# Side-chain changes in a minibinder against a Gracilibacillus sigma-70 region 2 protein

The target is an RNA polymerase sigma-70 region 2 domain-containing protein from Gracilibacillus, and the sequence used may be a single domain of it. The site comprises several helices and adjoining loops in its C-terminal half, where hydrophobic side chains lie among charged ones.

Target sequence: MEEFASILKEHEKMIFHLINKYQIQDIEGEFYQEGMIAVWHALQTYDQTKSKLSTYVYYCITRRFLNKIKKENSEREKFQIWFDQVTMEDIQIEDQLDVDSQLLIDIQNILSLKQWQWFVLFILRDRPVKEIADNFDVTENAVKNWGKQARPKIKLLLVEKEYL

Starting minibinder, 82 residues: MLKKLSPLDLLIIFALLMSLIKDPEERRKKKKAIGKELGKKRLDELIEIAKKAKDNFGGFSAKKREKIKEELEEVKEEIESE

This is the structural model for those sequences.
Amino acid sequence: MEEFASILKEHEKMIFHLINKYQIQDIEGEFYQEGMIAVWHALQTYDQTKSKLSTYVYYCITRRFLNKIKKENSEREKFQIWFDQVTMEDIQIEDQLDVDSQLLIDIQNILSLKQWQWFVLFILRDRPVKEIADNFDVTENAVKNWGKQARPKIKLLLVEKEYL
Amino acid sequence: MLKKLSPLDLLIIFALLMSLIKDPEERRKKKKAIGKELGKKRLDELIEIAKKAKDNFGGFSAKKREKIKEELEEVKEEIESE
């Protein structure tokens, strides 16, 4: 019992080290969660004849983080392609998100990628949650959660920056 | 502060009011208060921008801009009826 808590706390330091190493802005705690999952999986699959536990855990966390970074970058690229297609217009992407909008810049800066995607598609383009979910191959509940997380951030931004 | 905002920023604020304020009566009162602070001339300018802007102005769909235009017209009529 005490040994498990000690092992968990030691691997928690490794998780934070890797978050810092890859300069991850883990505002929502998603990478921390992925790190803990990686530790759990490593403990279930560890083979002491192949490596030290700490070496194996480090590898598992690292691989999981790199896969998550790659997936998030791919999702950003896929959203941009989809966004271009749904405009159905001969308009440049930069023109679509006019740089004269300080509010858009501020909103983009405070939201995660998924929350920003929700804002553009749901708020600006009035797309239904079902269509958004289908396009990103996720559940409707996932899309609703993106909005649930985004709204308080946007509300706070509007007050703090005196937009309202 | 509203006087310093760009026309696009003001359209975005109106779009956001529908999502950020759940109570319809509170939402209507907030839109009216914003409209009064902007004044009739500014409201007319926003209505024209929403009507005449390119289809992808500020990332808005044409359908969303039409909804915002209707909201602005309602605010204008409500203010004028006082």

All structures and outcomes here are computed by comparing predicted interfaces, and none is measured. Each mutant is built on, and compared with, the best design so far, called the incumbent. Residues numbered up to 82 below are the binder's, and all higher numbers are the target's.

## 1. Positions 19 and 59

The first mutant changes serine 19 to proline and glycine 59 to glutamate. Ser19, in the binder's first helix, hydrogen-bonds to target Arg151 through backbone and side chain, while the loop residue Gly59 makes a backbone hydrogen bond to Arg125.

The mutant ranks lower. Pro19 lies against Ile123 and Glu59 against Leu104, and the bond to Arg125 passes to Gly58. Losing the Arg151 bonds, straining a helix with proline and placing a charge beside leucine could each contribute.

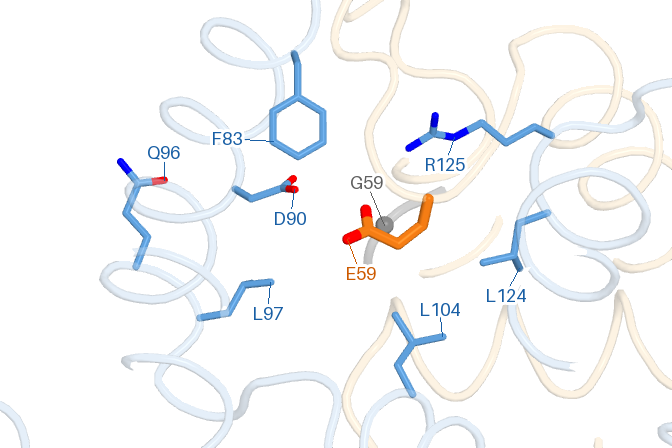
Glycine 59 to glutamate near Leu104, Leu124 and Arg125, with the old residue gray, the new one orange and the target's residues blue. Here and below, any dashes link polar atoms that lie close in one sampled model; the text counts only contacts that most of the models share.

## 2. Positions 1 and 6

Near the binder's N-terminus, methionine 1 changes to tyrosine and serine 6 to glutamate. Met1 rests on target Glu162, and Ser6 only grazes Asp100.

Predicted binding weakens sharply, and the binder cannot be placed reliably. Repulsion between Glu6 and Asp100 is plausible, but the bulky tyrosine may also matter.

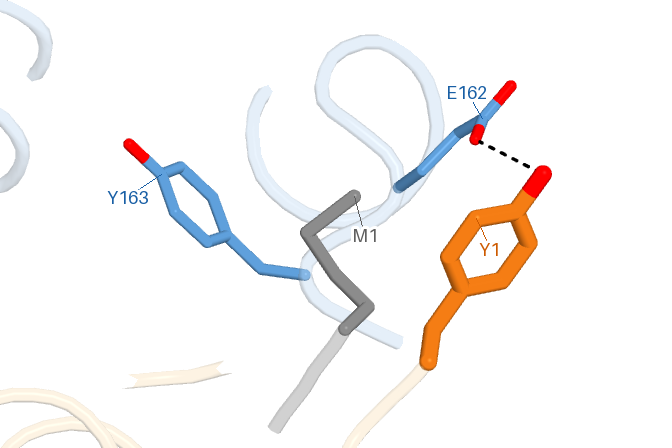
Methionine 1 to tyrosine, with target Glu162 and Tyr163.

## 3. Positions 9 and 17

In the first helix, aspartate 9 changes to isoleucine and leucine 17 to methionine. Asp9 hydrogen-bonds to target Ser101 and lies against Leu103, whereas Leu17 scarcely reaches Leu164.

This mutant ranks far lower and yields no dependable binding arrangement. Isoleucine cannot accept the bond from Ser101, which may help position the helix.

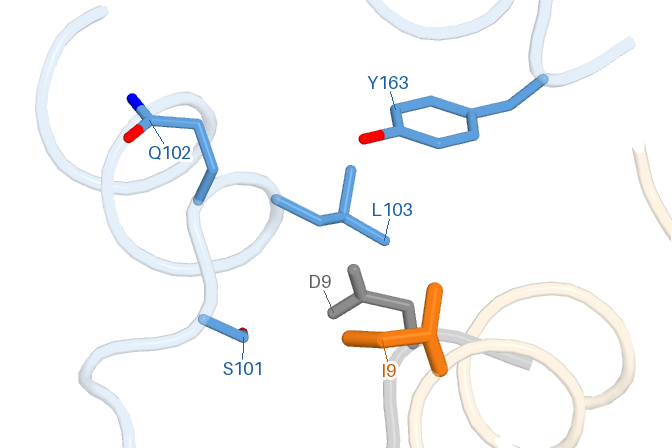
Aspartate 9 to isoleucine, with target Ser101, Leu103 and Tyr163.

## 4. Positions 1 and 64

Methionine 1, which touches target Glu162, changes to serine, and lysine 64 to arginine. From the fourth helix, Lys64 hydrogen-bonds to the Ile123 backbone and contacts Leu124 and Asp126.

The pair is predicted to strengthen binding, and this mutant becomes the incumbent. Arg64 keeps those contacts and adds a hydrogen bond to the Phe122 backbone and a salt bridge with Asp126. Ser1 has no persistent partner, but Leu2 now meets Tyr163. The likely benefit is arginine's broad guanidinium group, which can serve several oxygen atoms at once.

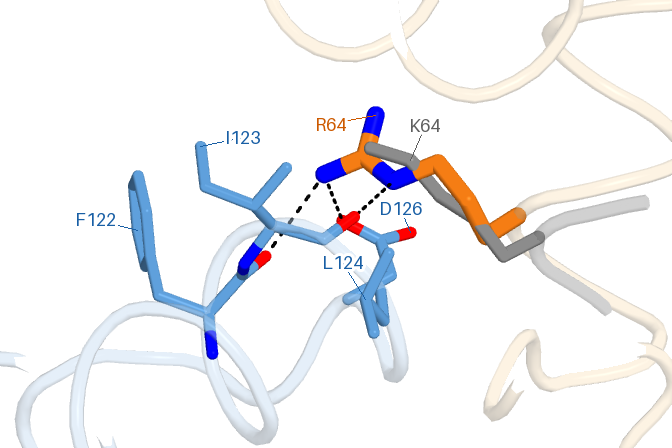
Lysine 64 to arginine, with target Phe122, Ile123, Leu124 and Asp126.

## 5. Positions 8 and 63

Leucine 8 changes to methionine and lysine 63 to isoleucine. In the incumbent, Leu8 sits against target Val99 and Ser101, and Lys63 of the fourth helix forms a salt bridge with Asp126.

The changes are predicted to diminish binding. Met8 retains only Ser101, and Ile63 touches Asp126 without pairing with its charge. Either loss could explain the decline.

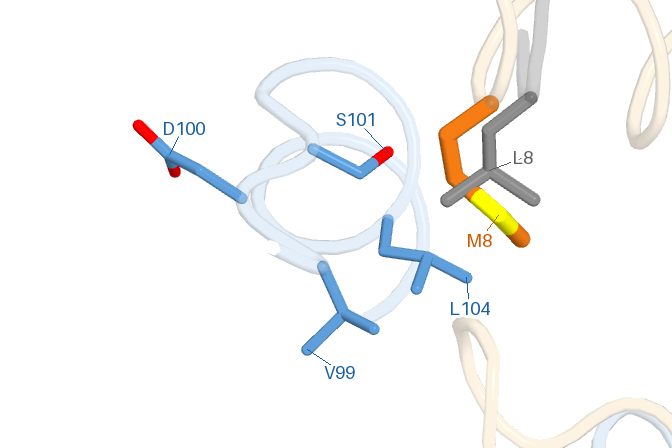
Leucine 8 to methionine, with target Val99, Ser101 and Leu104.

## 6. Positions 55 and 63

This mutant changes aspartate 55 to leucine and lysine 63 to tyrosine. Asp55, in a loop, lies near the like-charged target Asp90, while Lys63 pairs with Asp126.

It ranks lower than the incumbent. Leu55 removes the repulsion and reaches Ile93 and Gln96, but Tyr63 merely leans on Asp126. As in mutant 5, the missing salt bridge is a likely cost.

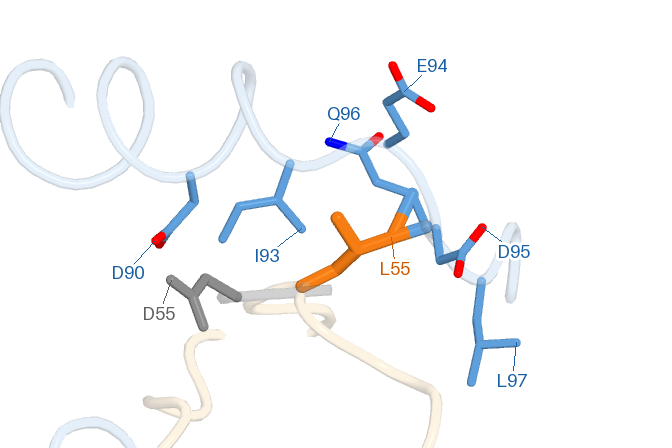
Aspartate 55 to leucine, with target Asp90, Ile93 and Gln96.

## 7. Positions 20 and 56

Leucine 20 changes to phenylalanine and asparagine 56 to aspartate. Leu20, in the first helix, lies along target Arg151 and Lys155, and the loop residue Asn56 now hydrogen-bonds to Arg125.

Binding is predicted to weaken. Phe20 adds Ile154 and Asp56 forms a salt bridge with Arg125, yet Leu2 and Ile13 leave Tyr163, and Ile13 replaces Lys30 against Leu164. The larger ring may disturb packing on the target's C-terminal tail, outweighing the local gains.

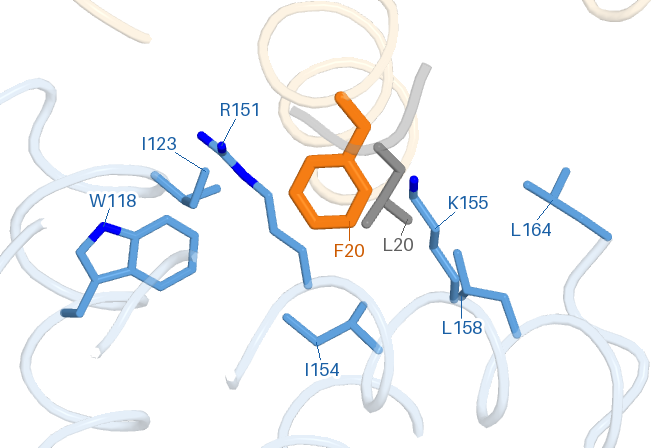
Leucine 20 to phenylalanine, with target Arg151, Ile154 and Lys155.

## 8. Positions 60 and 63

Phenylalanine 60 changes to leucine and lysine 63 to arginine. Phe60 covers target Leu124 from a loop, and Lys63 is salt-bridged to Asp126.

This mutant ranks higher and is carried forward. Leu60 keeps Leu124, which Ile12 now also touches, while Leu8 loses Ser101. Arg63 preserves the salt bridge and adds a hydrogen bond to the Asp126 backbone, despite approaching the positive Arg127. That bond may drive the gain, although neither change is tested alone.

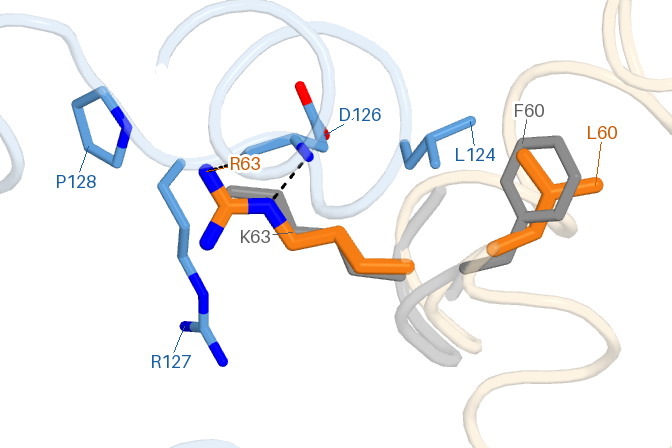
Lysine 63 to arginine and phenylalanine 60 to leucine, with target Leu124, Asp126 and Arg127.

## 9. Positions 16 and 61

Leucine 16 changes to methionine and serine 61 to glutamate. Leu16, in the first helix, nestles among target Phe119, Ile123 and Ile154. The loop residue Ser61 hydrogen-bonds to the backbones of Leu124 and Arg125.

Predicted binding is greatly diminished, and the model finds no trustworthy placement. Flexible methionine may fit the hydrophobic pocket less well, and glutamate cannot donate serine's side-chain hydrogen bond.

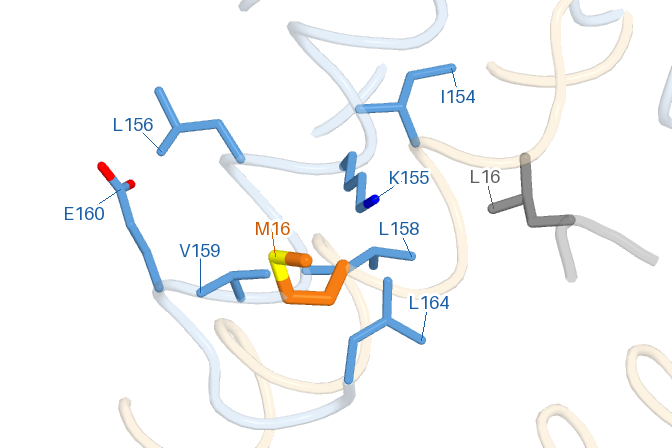
Leucine 16 to methionine, overlaid on the incumbent's pose, with target Ile154, Lys155 and Leu158.

## 10. Positions 16 and 60

Here leucine 16 changes to phenylalanine and leucine 60 to isoleucine. Leu16 occupies the target pocket of Phe119, Ile123 and Ile154, and Leu60 rests on Leu124.

The mutant ranks much lower. The binder shifts, with Phe16 trading Phe119 and Ile123 for Arg151 and Leu158, and Ile60 only brushing Leu124 and Arg125. The ring may be too large for the pocket, and isoleucine's branching may also fit poorly.

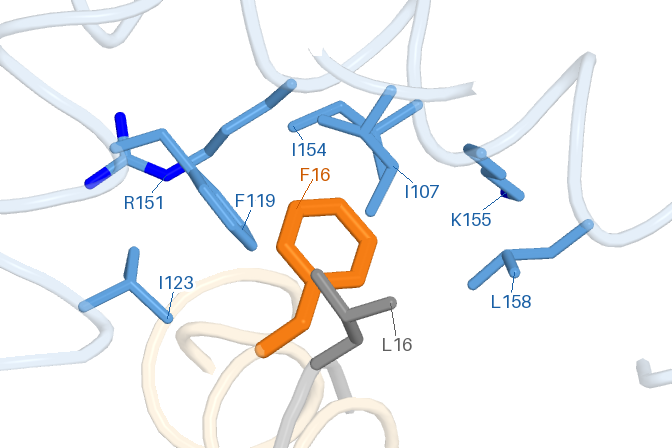
Leucine 16 to phenylalanine, with target Phe119, Ile123, Arg151, Ile154 and Leu158.

## 11. Positions 5 and 59

In the binder's loops, leucine 5 changes to valine and glycine 59 to lysine. Leu5 contacts target Tyr163, and the Gly59 backbone bonds to Arg125.

Together they are predicted to weaken binding severely. The binder moves and neither new residue holds a contact. Leu2 also leaves Tyr163, and Arg63 loses its bond to the Asp126 backbone. Valine may be too short, and lysine may be repelled by Arg125.

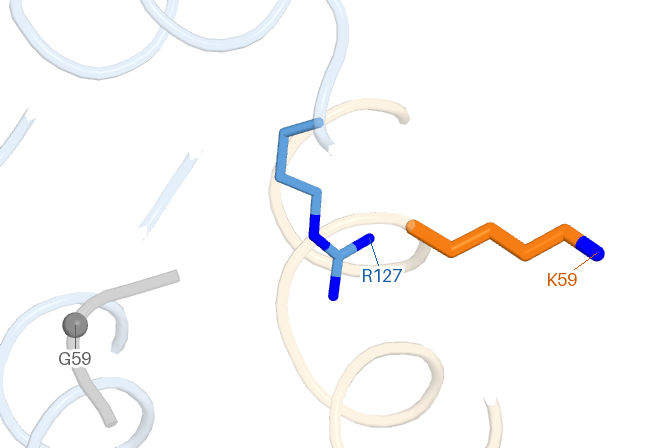
Glycine 59 to lysine, with target Arg127 and the incumbent overlaid on the mutant's pose.

## 12. Positions 16 and 57

Leucine 16 changes to glutamine and phenylalanine 57 to glycine. Leu16 sits in its hydrophobic pocket on the target, whereas the loop residue Phe57 has no lasting contact.

The design ranks far lower, with its position on the target uncertain. A polar amide probably suits the pocket badly, though glycine could also loosen the loop. Every replacement of Leu16 accompanies a large predicted loss, always alongside a second change.

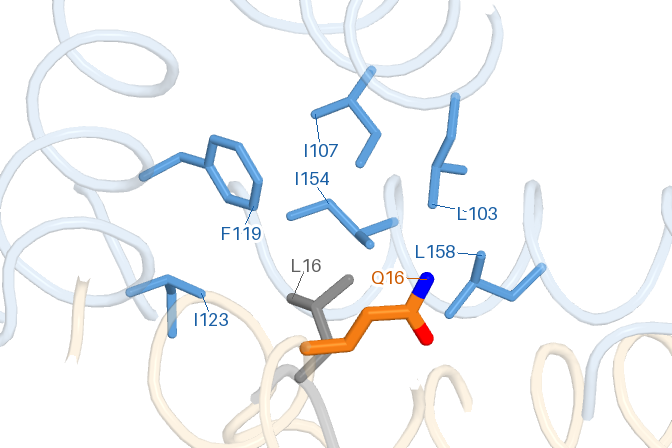
Leucine 16 to glutamine, overlaid on the incumbent's pose, with target Phe119, Ile123 and Ile154.

## 13. Positions 15 and 63

Alanine 15 changes to tyrosine and arginine 63 to lysine. Ala15, in the first helix, just reaches target Ile123, and Arg63 engages the side chain and backbone of Asp126.

The pair is predicted to diminish binding greatly, and no reliable complex emerges. Because earlier incumbents tolerate Lys63, crowding by tyrosine near Ile123 is the likelier cause.

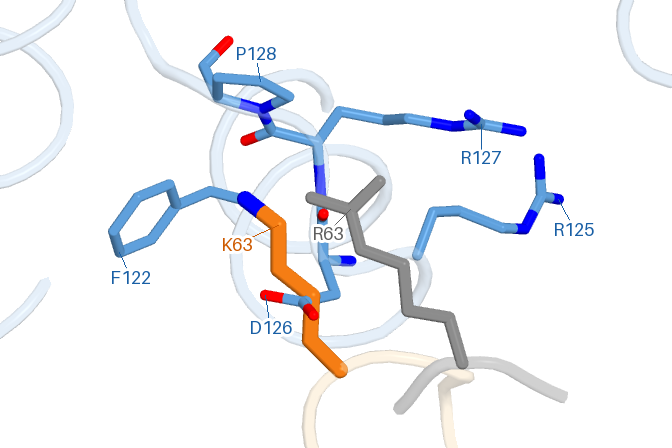
Arginine 63 to lysine, overlaid on the incumbent's pose, with target Arg125, Asp126 and Arg127.

## 14. Positions 50 and 64

Alanine 50 changes to valine and arginine 64 to lysine. Ala50, in the third helix, makes no regular target contact. Arg64 bonds to the Phe122 and Ile123 backbones, touches Leu124 and pairs with Asp126.

This mutant ranks lower. Val50 remains uninvolved, and Lys64 keeps Ile123 and the salt bridge but loses Phe122 and Leu124. Elsewhere, Asp55 gains Ile91, while packing of Ile12 on Leu124 and Arg63 on Asp126 lapses. The result supports the value of arginine inferred from mutant 4.

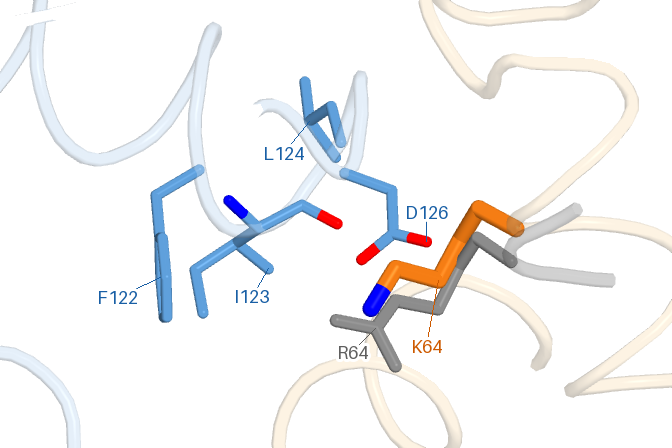
Arginine 64 to lysine, with target Phe122, Ile123, Leu124 and Asp126.

## 15. Positions 54 and 64

Lysine 54 changes to isoleucine and arginine 64 to asparagine. The loop residue Lys54 has no consistent partner, while Arg64 spans the target's Phe122 and Ile123 backbones and Asp126.

Predicted binding weakens substantially. Ile54 skims Asp95, and Asn64 bonds to the Ile123 and Leu124 backbones but forms no salt bridge. Ile13 leaves Leu103, and Arg63 packs less against Asp126. Hydrogen bonds alone seem unable to replace arginine's reach and charge.

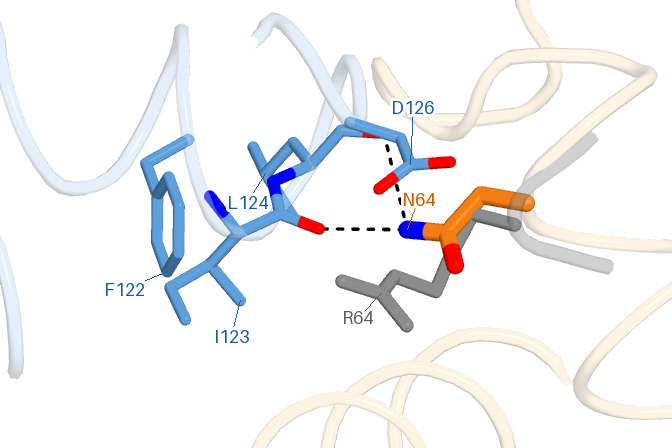
Arginine 64 to asparagine, with target Phe122, Ile123, Leu124 and Asp126.

## 16. Positions 13 and 19

In the first helix, isoleucine 13 changes to asparagine and serine 19 to leucine. Ile13 lies between target Leu103 and Tyr163, and Ser19 hydrogen-bonds to Arg151.

The mutant ranks far below the incumbent. Asn13 bonds to the Tyr163 backbone but gives up Leu103. Leu19 meets Ile123 and keeps only the backbone bond to Arg151. Although Leu16 gains Leu158 and Leu20 gains Ile154, the swap probably mismatches polarity at both changed positions.

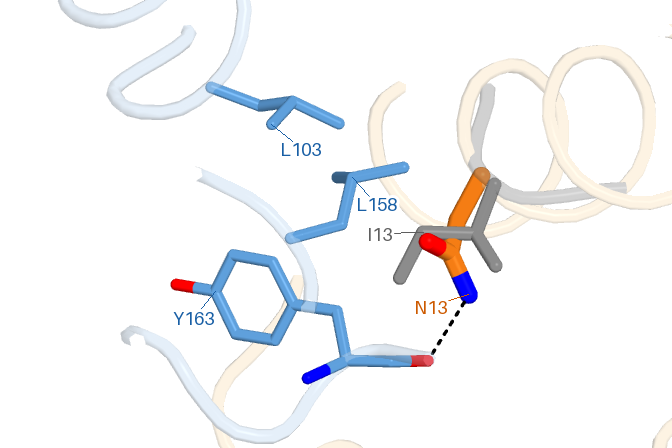
Isoleucine 13 to asparagine, with target Leu103, Leu158 and Tyr163.

## 17. Positions 2 and 18

Leucine 2 changes to valine and methionine 18 to lysine. Leu2 rests on target Tyr163, and Met18, in the first helix, has no stable contact.

The changes are predicted to boost binding, making this mutant the incumbent. Val2 keeps Tyr163, Lys18 stays uninvolved, and Ser1 gains a backbone-to-backbone hydrogen bond with Glu162. Ile12 leaves Leu124, and Arg63 is no longer close to Arg127. The smaller valine may let the N-terminus settle closer, but the contacts reveal no role for Lys18.

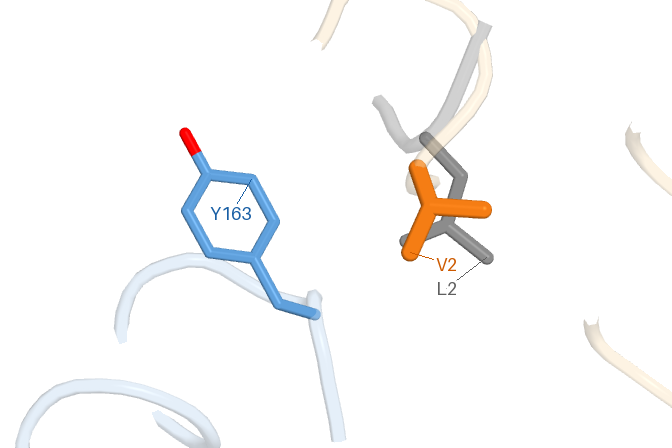
Leucine 2 to valine, with target Tyr163.

## 18. Positions 54 and 59

Lysine 54 changes to alanine and glycine 59 to isoleucine. Lys54 remains without a partner, and Gly59 now only brushes target Leu124 and Arg125.

The mutant ranks about level, so the incumbent stays. Ala54 makes no steady contact, while Ile59 reaches Val99, Leu104 and Leu124. The backbones of Ile59 and Gly58 bond to Arg125, and Ile12 regains Leu124. The loop appears to accept a hydrophobic side chain here, though the contacts do not explain why no gain follows.

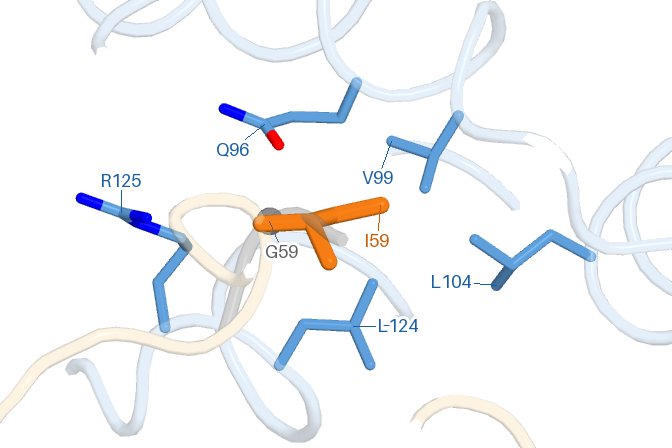
Glycine 59 to isoleucine, with target Val99, Leu104, Leu124 and Arg125 and the incumbent overlaid on the mutant's pose.

## The final design and the target's preferences

The best design is mutant 17, which also carries the changes of mutants 4 and 8. It ranks far higher than the start, and its interface is predicted with confidence.

Final sequence: SVKKLSPLDLLIIFALLKSLIKDPEERRKKKKAIGKELGKKRLDELIEIAKKAKDNFGGLSARRREKIKEELEEVKEEIESE

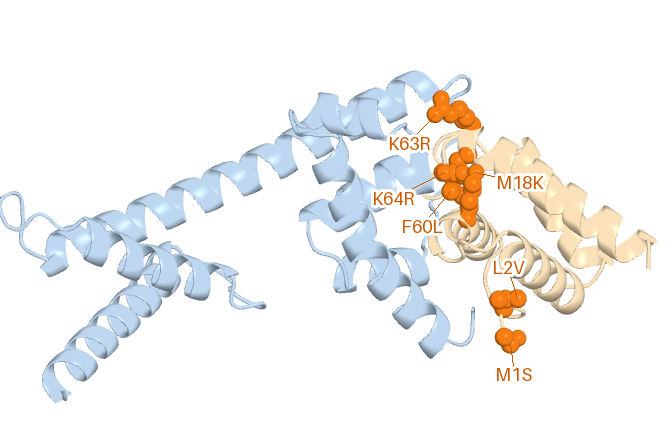
The final complex, with the target pale blue, the binder pale orange and side chains that differ from the start as orange spheres.

Since changes come in pairs, preferences at single positions are inferences. The predictions favor an aliphatic face on the binder's first helix: Leu8 on target Val99, Ile12 and Ile13 around Leu103, Leu16 among Phe119, Ile123 and Ile154, and Leu20 along Arg151 and Lys155. Small polar residues flank it, with Asp9 bonding to Ser101 and Ser19 to Arg151. At the N-terminus, Val2 and Leu5 cover Tyr163, and the Ser1 backbone pairs with Glu162.

Around the target's Phe122 to Asp126, the predictions favor Leu60 against Leu124, Ser61 bonding to the backbone, and arginines at 63 and 64 that combine salt bridges to Asp126 with hydrogen bonds to the target's backbone, supported by Lys67.

They disfavor aromatic rings at binder positions 15, 16 and 20, polar residues at 13 and 16, and hydrophobic residues at 9 and 19. Charged side chains at 59, glutamate at 6 or 61, and neutral residues at 63 or 64 likewise appear only in lower-ranking designs.